# Side-chain recognition between a minibinder and YbeY

The target was endoribonuclease YbeY from the Terrabacteria group.

Target sequence: MSMEIFNETKSDISSYEKLLKEVFAFNKESFSIILTTNKKIKDLNKSYRKVNKVTDVLSFNSDQEDYLGEVFIALKRAFRQAKAYRHSKKREVAFLAVHGYLHLKGYHHDTKEAEEEMLKKQEEILKKVNLKRGI

Starting minibinder sequence: MKIRLPFGFTLEIKYKDKDTIEVTIIYNSKDKKRKVQSSGSDKDKDGVVPPYKGPSKLVFIVPADTSLDEIKKIALEAISKLVEYFNHDR

The predicted pose of the binder on its target:
Amino acid sequence: MSMEIFNETKSDISSYEKLLKEVFAFNKESFSIILTTNKKIKDLNKSYRKVNKVTDVLSFNSDQEDYLGEVFIALKRAFRQAKAYRHSKKREVAFLAVHGYLHLKGYHHDTKEAEEEMLKKQEEILKKVNLKRGI
Amino acid sequence: MKIRLPFGFTLEIKYKDKDTIEVTIIYNSKDKKRKVQSSGSDKDKDGVVPPYKGPSKLVFIVPADTSLDEIKKIALEAISKLVEYFNHDR
């Protein structure tokens, strides 16, 4: 199977679930996206990275060959970032999901070249679903 | 039915009888270190998840009309607590 979506928030995430299924419609790889709270992601960040602060996305690689792992997204943090960047909440959630997915695939941004490759791939995926109209 | 869960777990769901569903949570990970990475805006150190040392299996019963989304939510809460409690030892 492919992507599974989990909701740890109290919000209705049905529109984001539909969006993410569209974003990853071409993907056959299995992984999980967890839409979570600022508190939960801060606790995870502290526990596993020893950084006691909220972050927007965390990726946990899997040790299973047929499962990439999981991407946690702090939903309210993503909404705040969307406002700050002046684009839609859907655009930001999709961007963070793709970013986390690429980390699971082994992309990184340790060098300028790697960063450019990752950003290029992110934009390719996002353009396929025409997310710029979500303003 | 089998669904992958975070932290190396698998969710198995089957009817126990006409009124109940048996939910099984199984730890399947192989003691490999698992990387934890943040966004590019937070480029500090990658993290590592240590091997889980708790029970490998948890079974519970829910009503047959419990939705898959609710079962997934219950399962995710359960594994979060298991991982938090049993990952104290290095």

All structures and binding outcomes here were predicted by computation, with no experimental measurements behind them.

## The first helix and fourth strand

The mutation p.Lys72Tyr appeared detrimental to predicted binding and was not kept. In the binder's first helix, Lys72 had formed a salt bridge with target Glu4, hydrogen-bonded to the backbone of Ile5 and rested against Phe6. Tyrosine preserved only the Phe6 contact, suggesting that lysine's charged tip mattered.

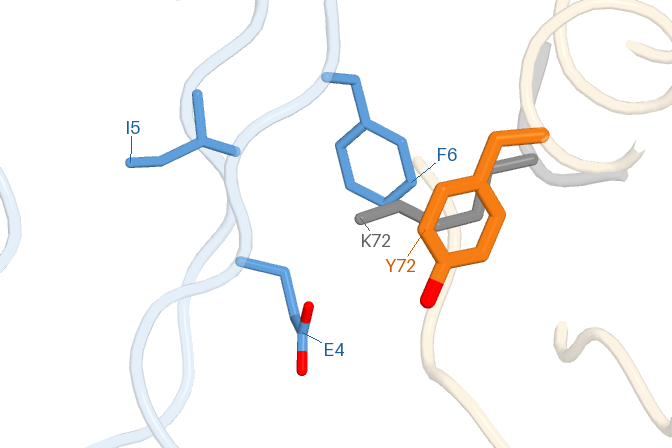
Binder mutation p.Lys72Tyr beside target Glu4, Ile5 and Phe6, with the old side chain gray, the new one orange and target residues blue. Throughout, dashed lines are the polar contacts of just the one model drawn; the text counts only contacts that most of the models share.

With p.Val36Thr/p.Lys72Asn in place, the binder was predicted to bind far worse. Threonine in the fourth strand retained valine's contacts with target Tyr48, Arg49 and Phe60, but brought a hydroxyl into largely nonpolar company. Asn72, like tyrosine, lost the bonds to target Glu4 and Ile5, and binder Ile3 also left Glu4. Either mutation could have contributed, and neither was kept.

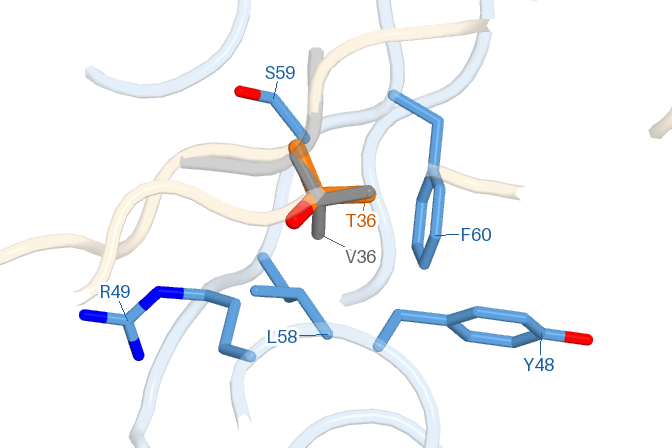
Binder mutation p.Val36Thr with target Tyr48, Arg49 and Phe60.

The predicted affinity of p.Arg34Gln came out even with the starting design, still the best design so far. Glutamine preserved this fourth-strand position's packing and hydrogen bond to target Asn61, and replaced the salt bridge to Glu70 with a hydrogen bond. A neutral donor apparently sufficed.

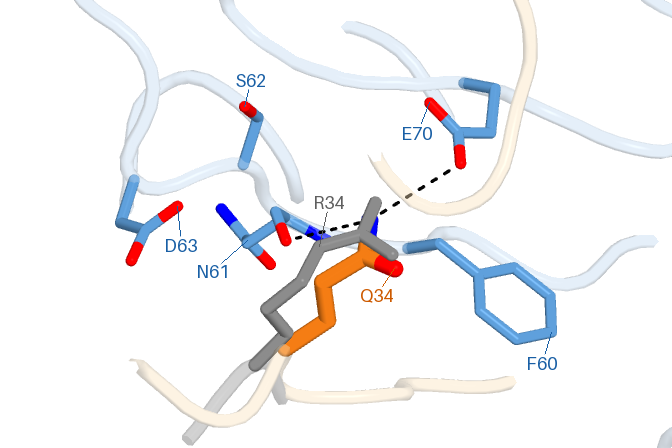
Binder mutation p.Arg34Gln near target Asn61 and Glu70.

## The loop after the fourth strand

Given p.Ser39Asp, the target was expected to find the binder an essentially unchanged partner. Serine had hydrogen-bonded to target Asp56, whereas aspartate placed a like charge beside it. New backbone hydrogen bonds, from binder residue 39 to target His99 and from binder Asp42 to target Arg49, may have offset the repulsion.

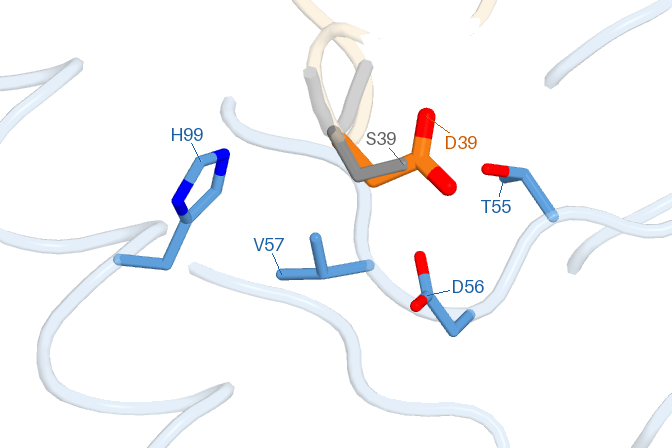
Binder mutation p.Ser39Asp near target Asp56 and His99.

The p.Lys43Leu mutant performed on a par with the starting design in the predictions. Neither side chain touched the target consistently, which probably explained why exchanging a charge for a hydrocarbon mattered so little.

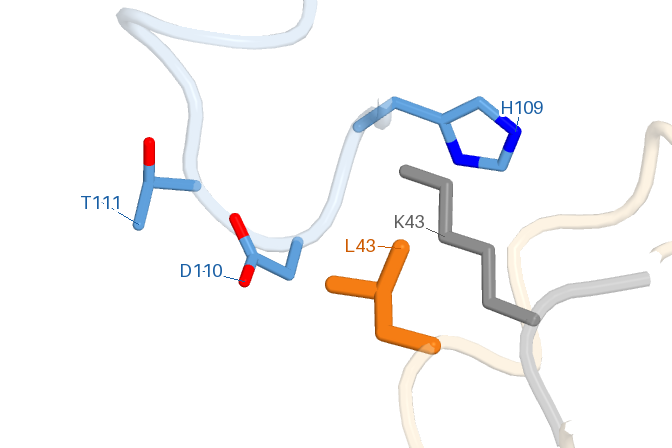
Binder mutation p.Lys43Leu with target His109, Asp110 and Thr111.

In the model, p.Lys45Arg rendered the binder no more or less sticky toward the target. Lys45 had hydrogen-bonded to target Arg49 through its backbone, while arginine only grazed that residue. Binder Ser39 meanwhile settled against target His99, possibly compensating.

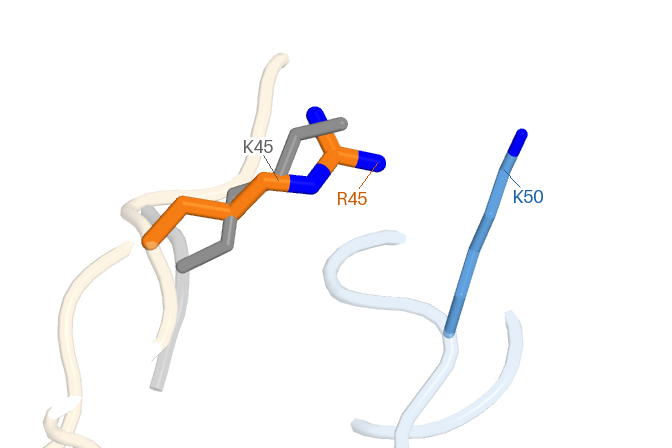
Binder mutation p.Lys45Arg with target Lys50.

The mutation p.Ser39Thr appeared inconsequential for predicted binding. Despite retaining a hydroxyl, threonine gave up the hydrogen bond to target Asp56 and leaned on Val57 and His99. Packing seemed an adequate substitute.

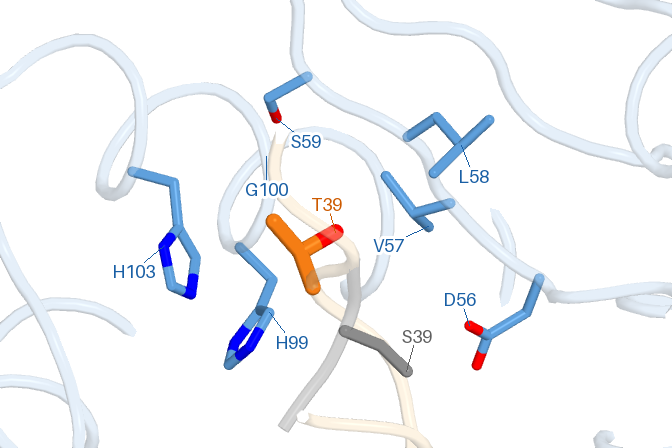
Binder mutation p.Ser39Thr among target Asp56, Val57 and His99.

Carrying p.Ser38Asp/p.Ser39Ile, the binder was predicted to bind about the same. Asp38 kept serine's hydrogen bond to target Thr55 and added a salt bridge to Arg49, but lost the bonds to Val57 and His103 and approached the like charge of Asp56. Ile39 exchanged its Asp56 bond for backbone bonds and packing around target Val57 and His99. Gains and losses may have cancelled, and the starting design stayed in place.

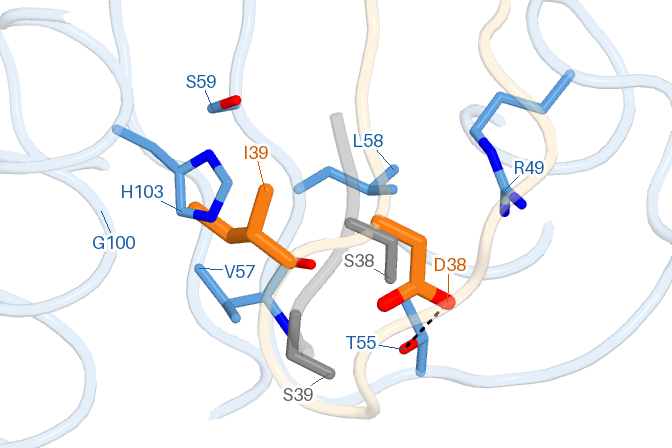
Binder mutations p.Ser38Asp/p.Ser39Ile near target Arg49, Thr55, Val57 and His103.

## The first strand and the loops flanking the fourth

The computed affinity of p.Pro6Gly/p.Asp46Glu came out far behind the starting design, and the pair was dropped. In the first strand, Pro6 had nestled against target Ile34, Glu70 and Phe72, whereas glycine merely brushed Tyr67 and Glu70. Loop residue 46 lost only a marginal contact with target Arg49. Removing proline's nonpolar ring and backbone restraint was the likelier cause, although it was not tested alone.

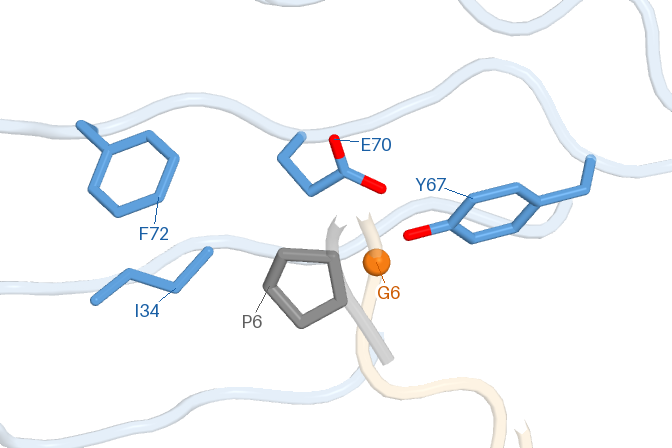
Binder mutation p.Pro6Gly with target Ile34, Tyr67, Glu70 and Phe72.

With p.Lys30Arg/p.Lys32Arg/p.Asp42Gly introduced, the target was expected to meet an equally tight partner. Arg30 retained the backbone hydrogen bond to target Asp63, while Arg32 touched Asp63 more lightly than lysine had. Residue 42 swapped a glancing contact with target Lys53 for similarly faint ones with His109 and Asp110. These loop side chains seemed to contribute little.

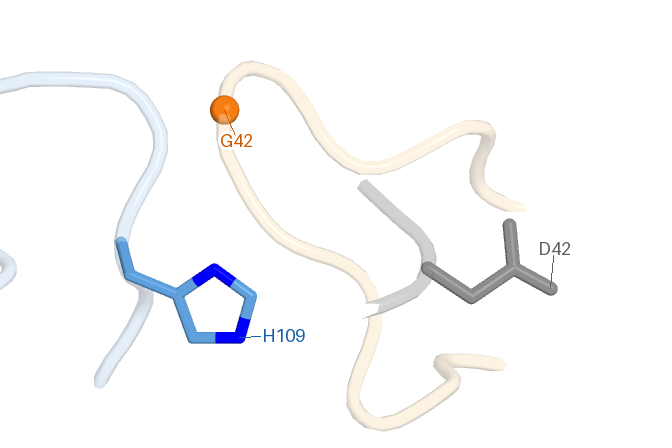
Binder mutation p.Asp42Gly near target His109, with the old binder laid onto the new pose.

The p.Ser39Gly/p.Asp42Tyr/p.Asp46Asn mutant was modelled as performing level with the starting design. Gly39 traded the bond to target Asp56 for backbone pairing with Val57, and Asn46 remained peripheral. Tyr42 lay along target His109 to Lys112, its backbone bonding to His109 and Glu115. Binder Ser38, however, lost its bonds to target Thr55 and Val57, so the loop may simply have exchanged one foothold for another.

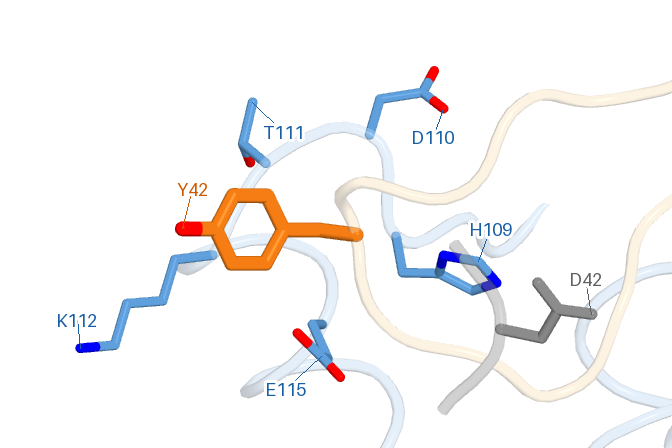
Binder mutation p.Asp42Tyr along target His109 to Lys112 and Glu115, with the old binder laid onto the new pose.

The mutation p.Ser39Ala left the binder's predicted stickiness much as it was. Alanine could not hydrogen-bond to target Asp56 and rested on His99 instead. As with the other replacements here, serine's bond seemed dispensable.

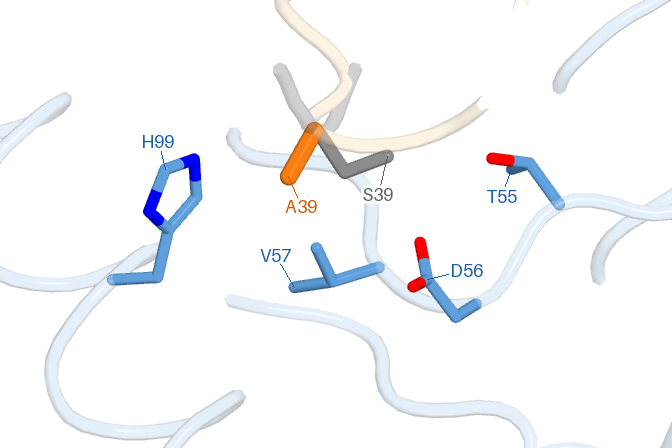
Binder mutation p.Ser39Ala near target Asp56 and His99.

The combination p.Arg34Gln/p.Ser38Gly/p.Asp44Gly appeared beneficial to predicted binding and became the best design so far. Gln34 again bonded to target Asn61 and Glu70. Gly38 shed serine's contacts with target Arg49, Thr55 and Val57 but kept its backbone bond to His103. Gly44 formed a backbone hydrogen bond to target Arg49, which aspartate had only skimmed. Since p.Arg34Gln alone had been neutral, the glycines may have helped by letting the loop settle, though neither was isolated.

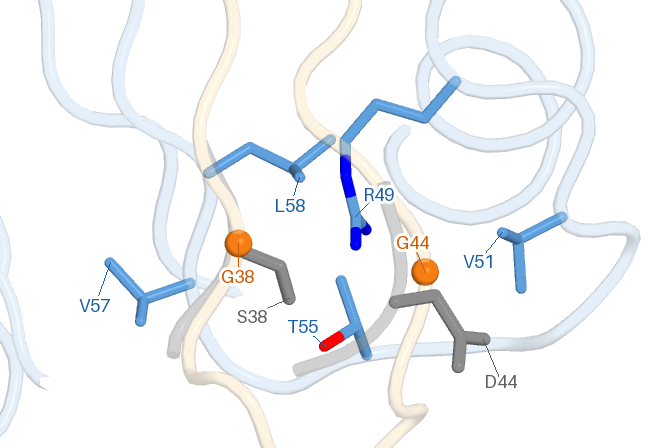
Binder mutations p.Ser38Gly/p.Asp44Gly near target Arg49, Thr55 and Val57.

## The helix and the aromatic contacts

With p.Glu12Tyr/p.Ser80Asn added to that design, the binder was predicted to bind better, and both mutations were carried forward. Second-strand residue 12 made no lasting target contact in either form. In the first helix, Ser80 had hydrogen-bonded to target Lys40, and asparagine reached Glu8 as well. An amide, able both to donate and to accept, plausibly suited these oppositely charged partners. Binder Phe7 also gained contact with target Leu44, and an indirect effect of Tyr12 remained possible.

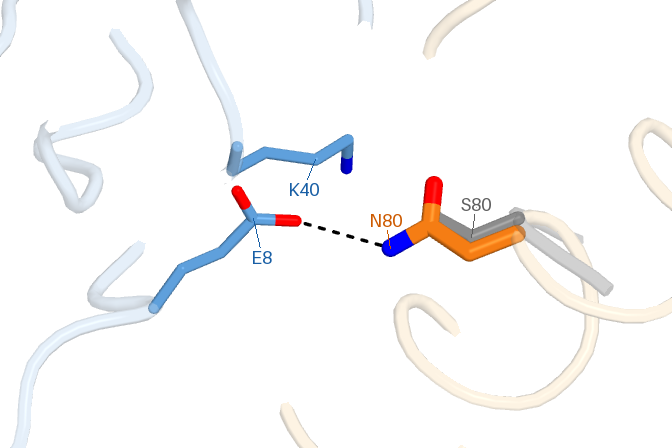
Binder mutation p.Ser80Asn with target Glu8 and Lys40.

The predicted affinity of p.Phe7Met/p.Lys35Phe/p.Val83Asn fell far behind the best design so far, and none of the three was kept. Phe7, just past the first strand, had fitted against target Leu44, Phe60 and Phe72. Methionine kept Phe60 and touched Tyr48 but lost the other two. Phe35 maintained backbone pairing with target Asn61, while helical Asn83 lost a faint contact with Tyr48. Binder Val48 also lost its backbone pairing with target Tyr48. Removal of the Phe7 ring offered a plausible explanation, but the mutations could not be separated.

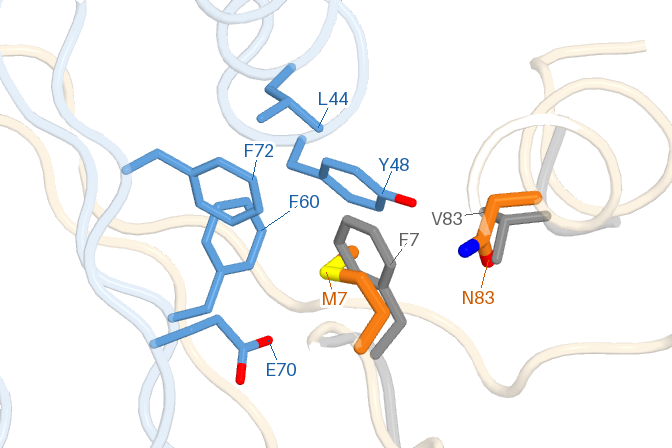
Binder mutations p.Phe7Met/p.Val83Asn with target Leu44, Tyr48, Phe60 and Phe72.

## The edges of the interface

Presented with p.Arg4Tyr/p.Thr10Ser, the target was expected to find a partner no tighter or looser than the best design so far, which was retained. First-strand Arg4 had bonded to the backbone of target Glu65 and lain against Tyr67. Tyrosine lost the bond but spread across target Ser30, Gln64 and Tyr67, apparently a fair exchange. Second-strand Ser10 gave up only a slight touch on target Gln64.

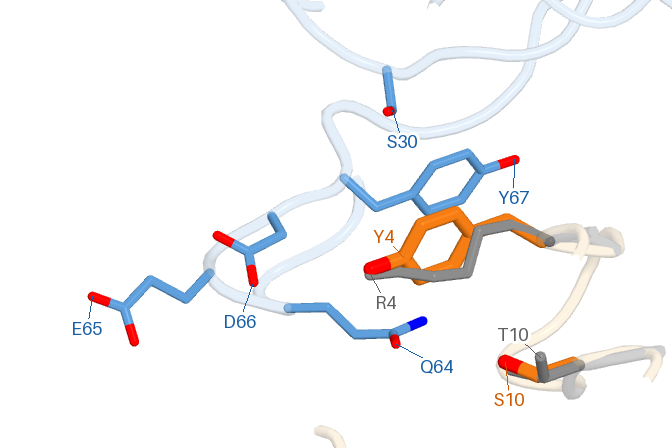
Binder mutations p.Arg4Tyr/p.Thr10Ser near target Ser30, Gln64, Glu65 and Tyr67.

The p.Lys45Asp/p.Val48Tyr mutant matched the best design so far in predicted performance and was not adopted. Binder loop residue 45 still bonded to target Arg49, and binder residue 48, in the fifth strand, still paired with target Tyr48. Both used their backbones, which probably explained their tolerance of charge reversal and added bulk.

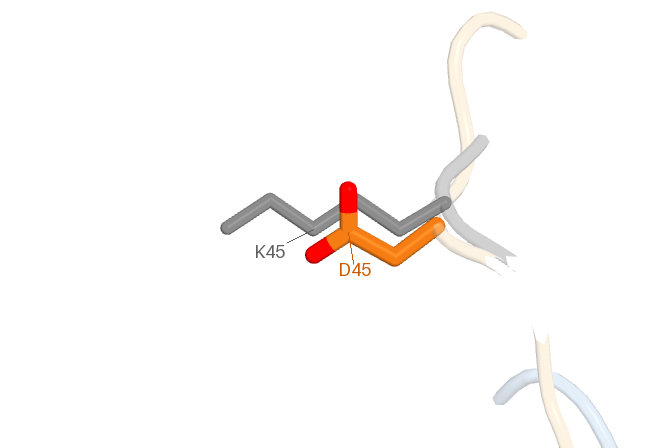
Binder mutation p.Lys45Asp, with no target residue close enough to be drawn.

The mutation p.Asp31Met rendered the binder stickier in the predictions and was kept. Asp31, in the loop before the fourth strand, had made no stable target contact. Methionine lay against target Gln64, and binder Asn28 gained a hydrogen bond to the same residue. These additions, perhaps with the removal of a negative charge near acidic target residues, seemed to outweigh the contacts lost by binder Phe7 with target Leu44 and by binder Val36 with target Tyr48.

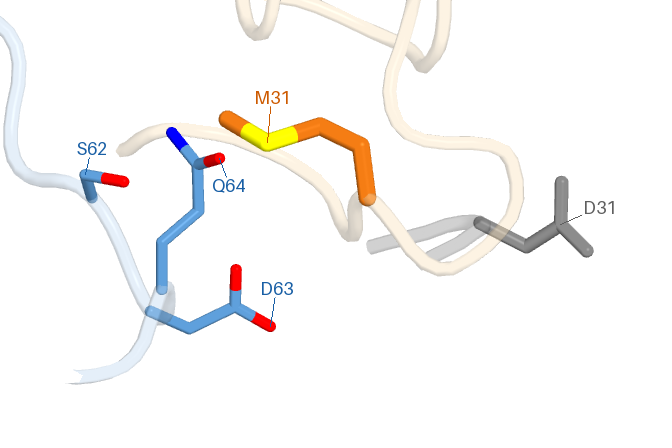
Binder mutation p.Asp31Met near target Asp63 and Gln64, with the old binder laid onto the new pose.

## The interface as a whole

The best design overall carried p.Glu12Tyr/p.Asp31Met/p.Arg34Gln/p.Ser38Gly/p.Asp44Gly/p.Ser80Asn. It was predicted to bind far better than the starting design, with a confidently modelled interface.

Final sequence: MKIRLPFGFTLYIKYKDKDTIEVTIIYNSKMKKQKVQGSGSDKGKDGVVPPYKGPSKLVFIVPADTSLDEIKKIALEAINKLVEYFNHDR

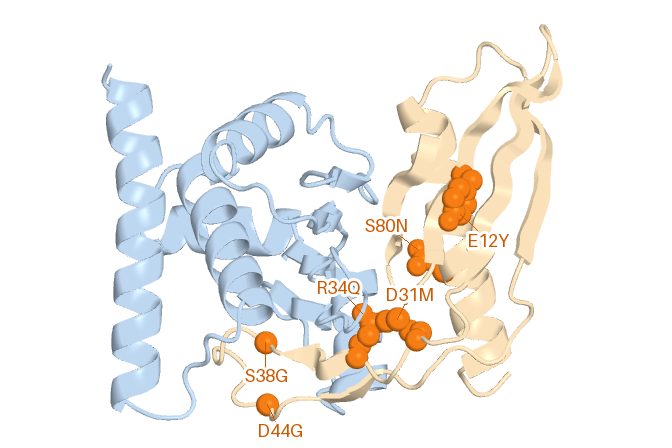
The final complex, with the target pale blue, the binder pale orange and side chains differing from the start shown as orange spheres.

The predictions favored a binder that paired its fourth strand with target Ser59 and Asn61 and covered target Ile34, Tyr48, Phe60 and Phe72 with nonpolar side chains: Pro6, Phe7, Val36, Val49 and Pro50. They also favored lysine at binder position 72, facing target Glu4, and methionine at 31, against target Gln64. Glycines at binder positions 38 and 44 and asparagine at 80 accompanied gains, though only in combinations. Binder position 34 accepted a charged or neutral hydrogen-bond donor, while 39, 43 and 45 tolerated substitution without benefit.

The predictions argued against removing the charge of binder Lys72. Less certainly, because other mutations came with them, they disfavored giving up the rings of binder Pro6 or Phe7, or making Val36 polar.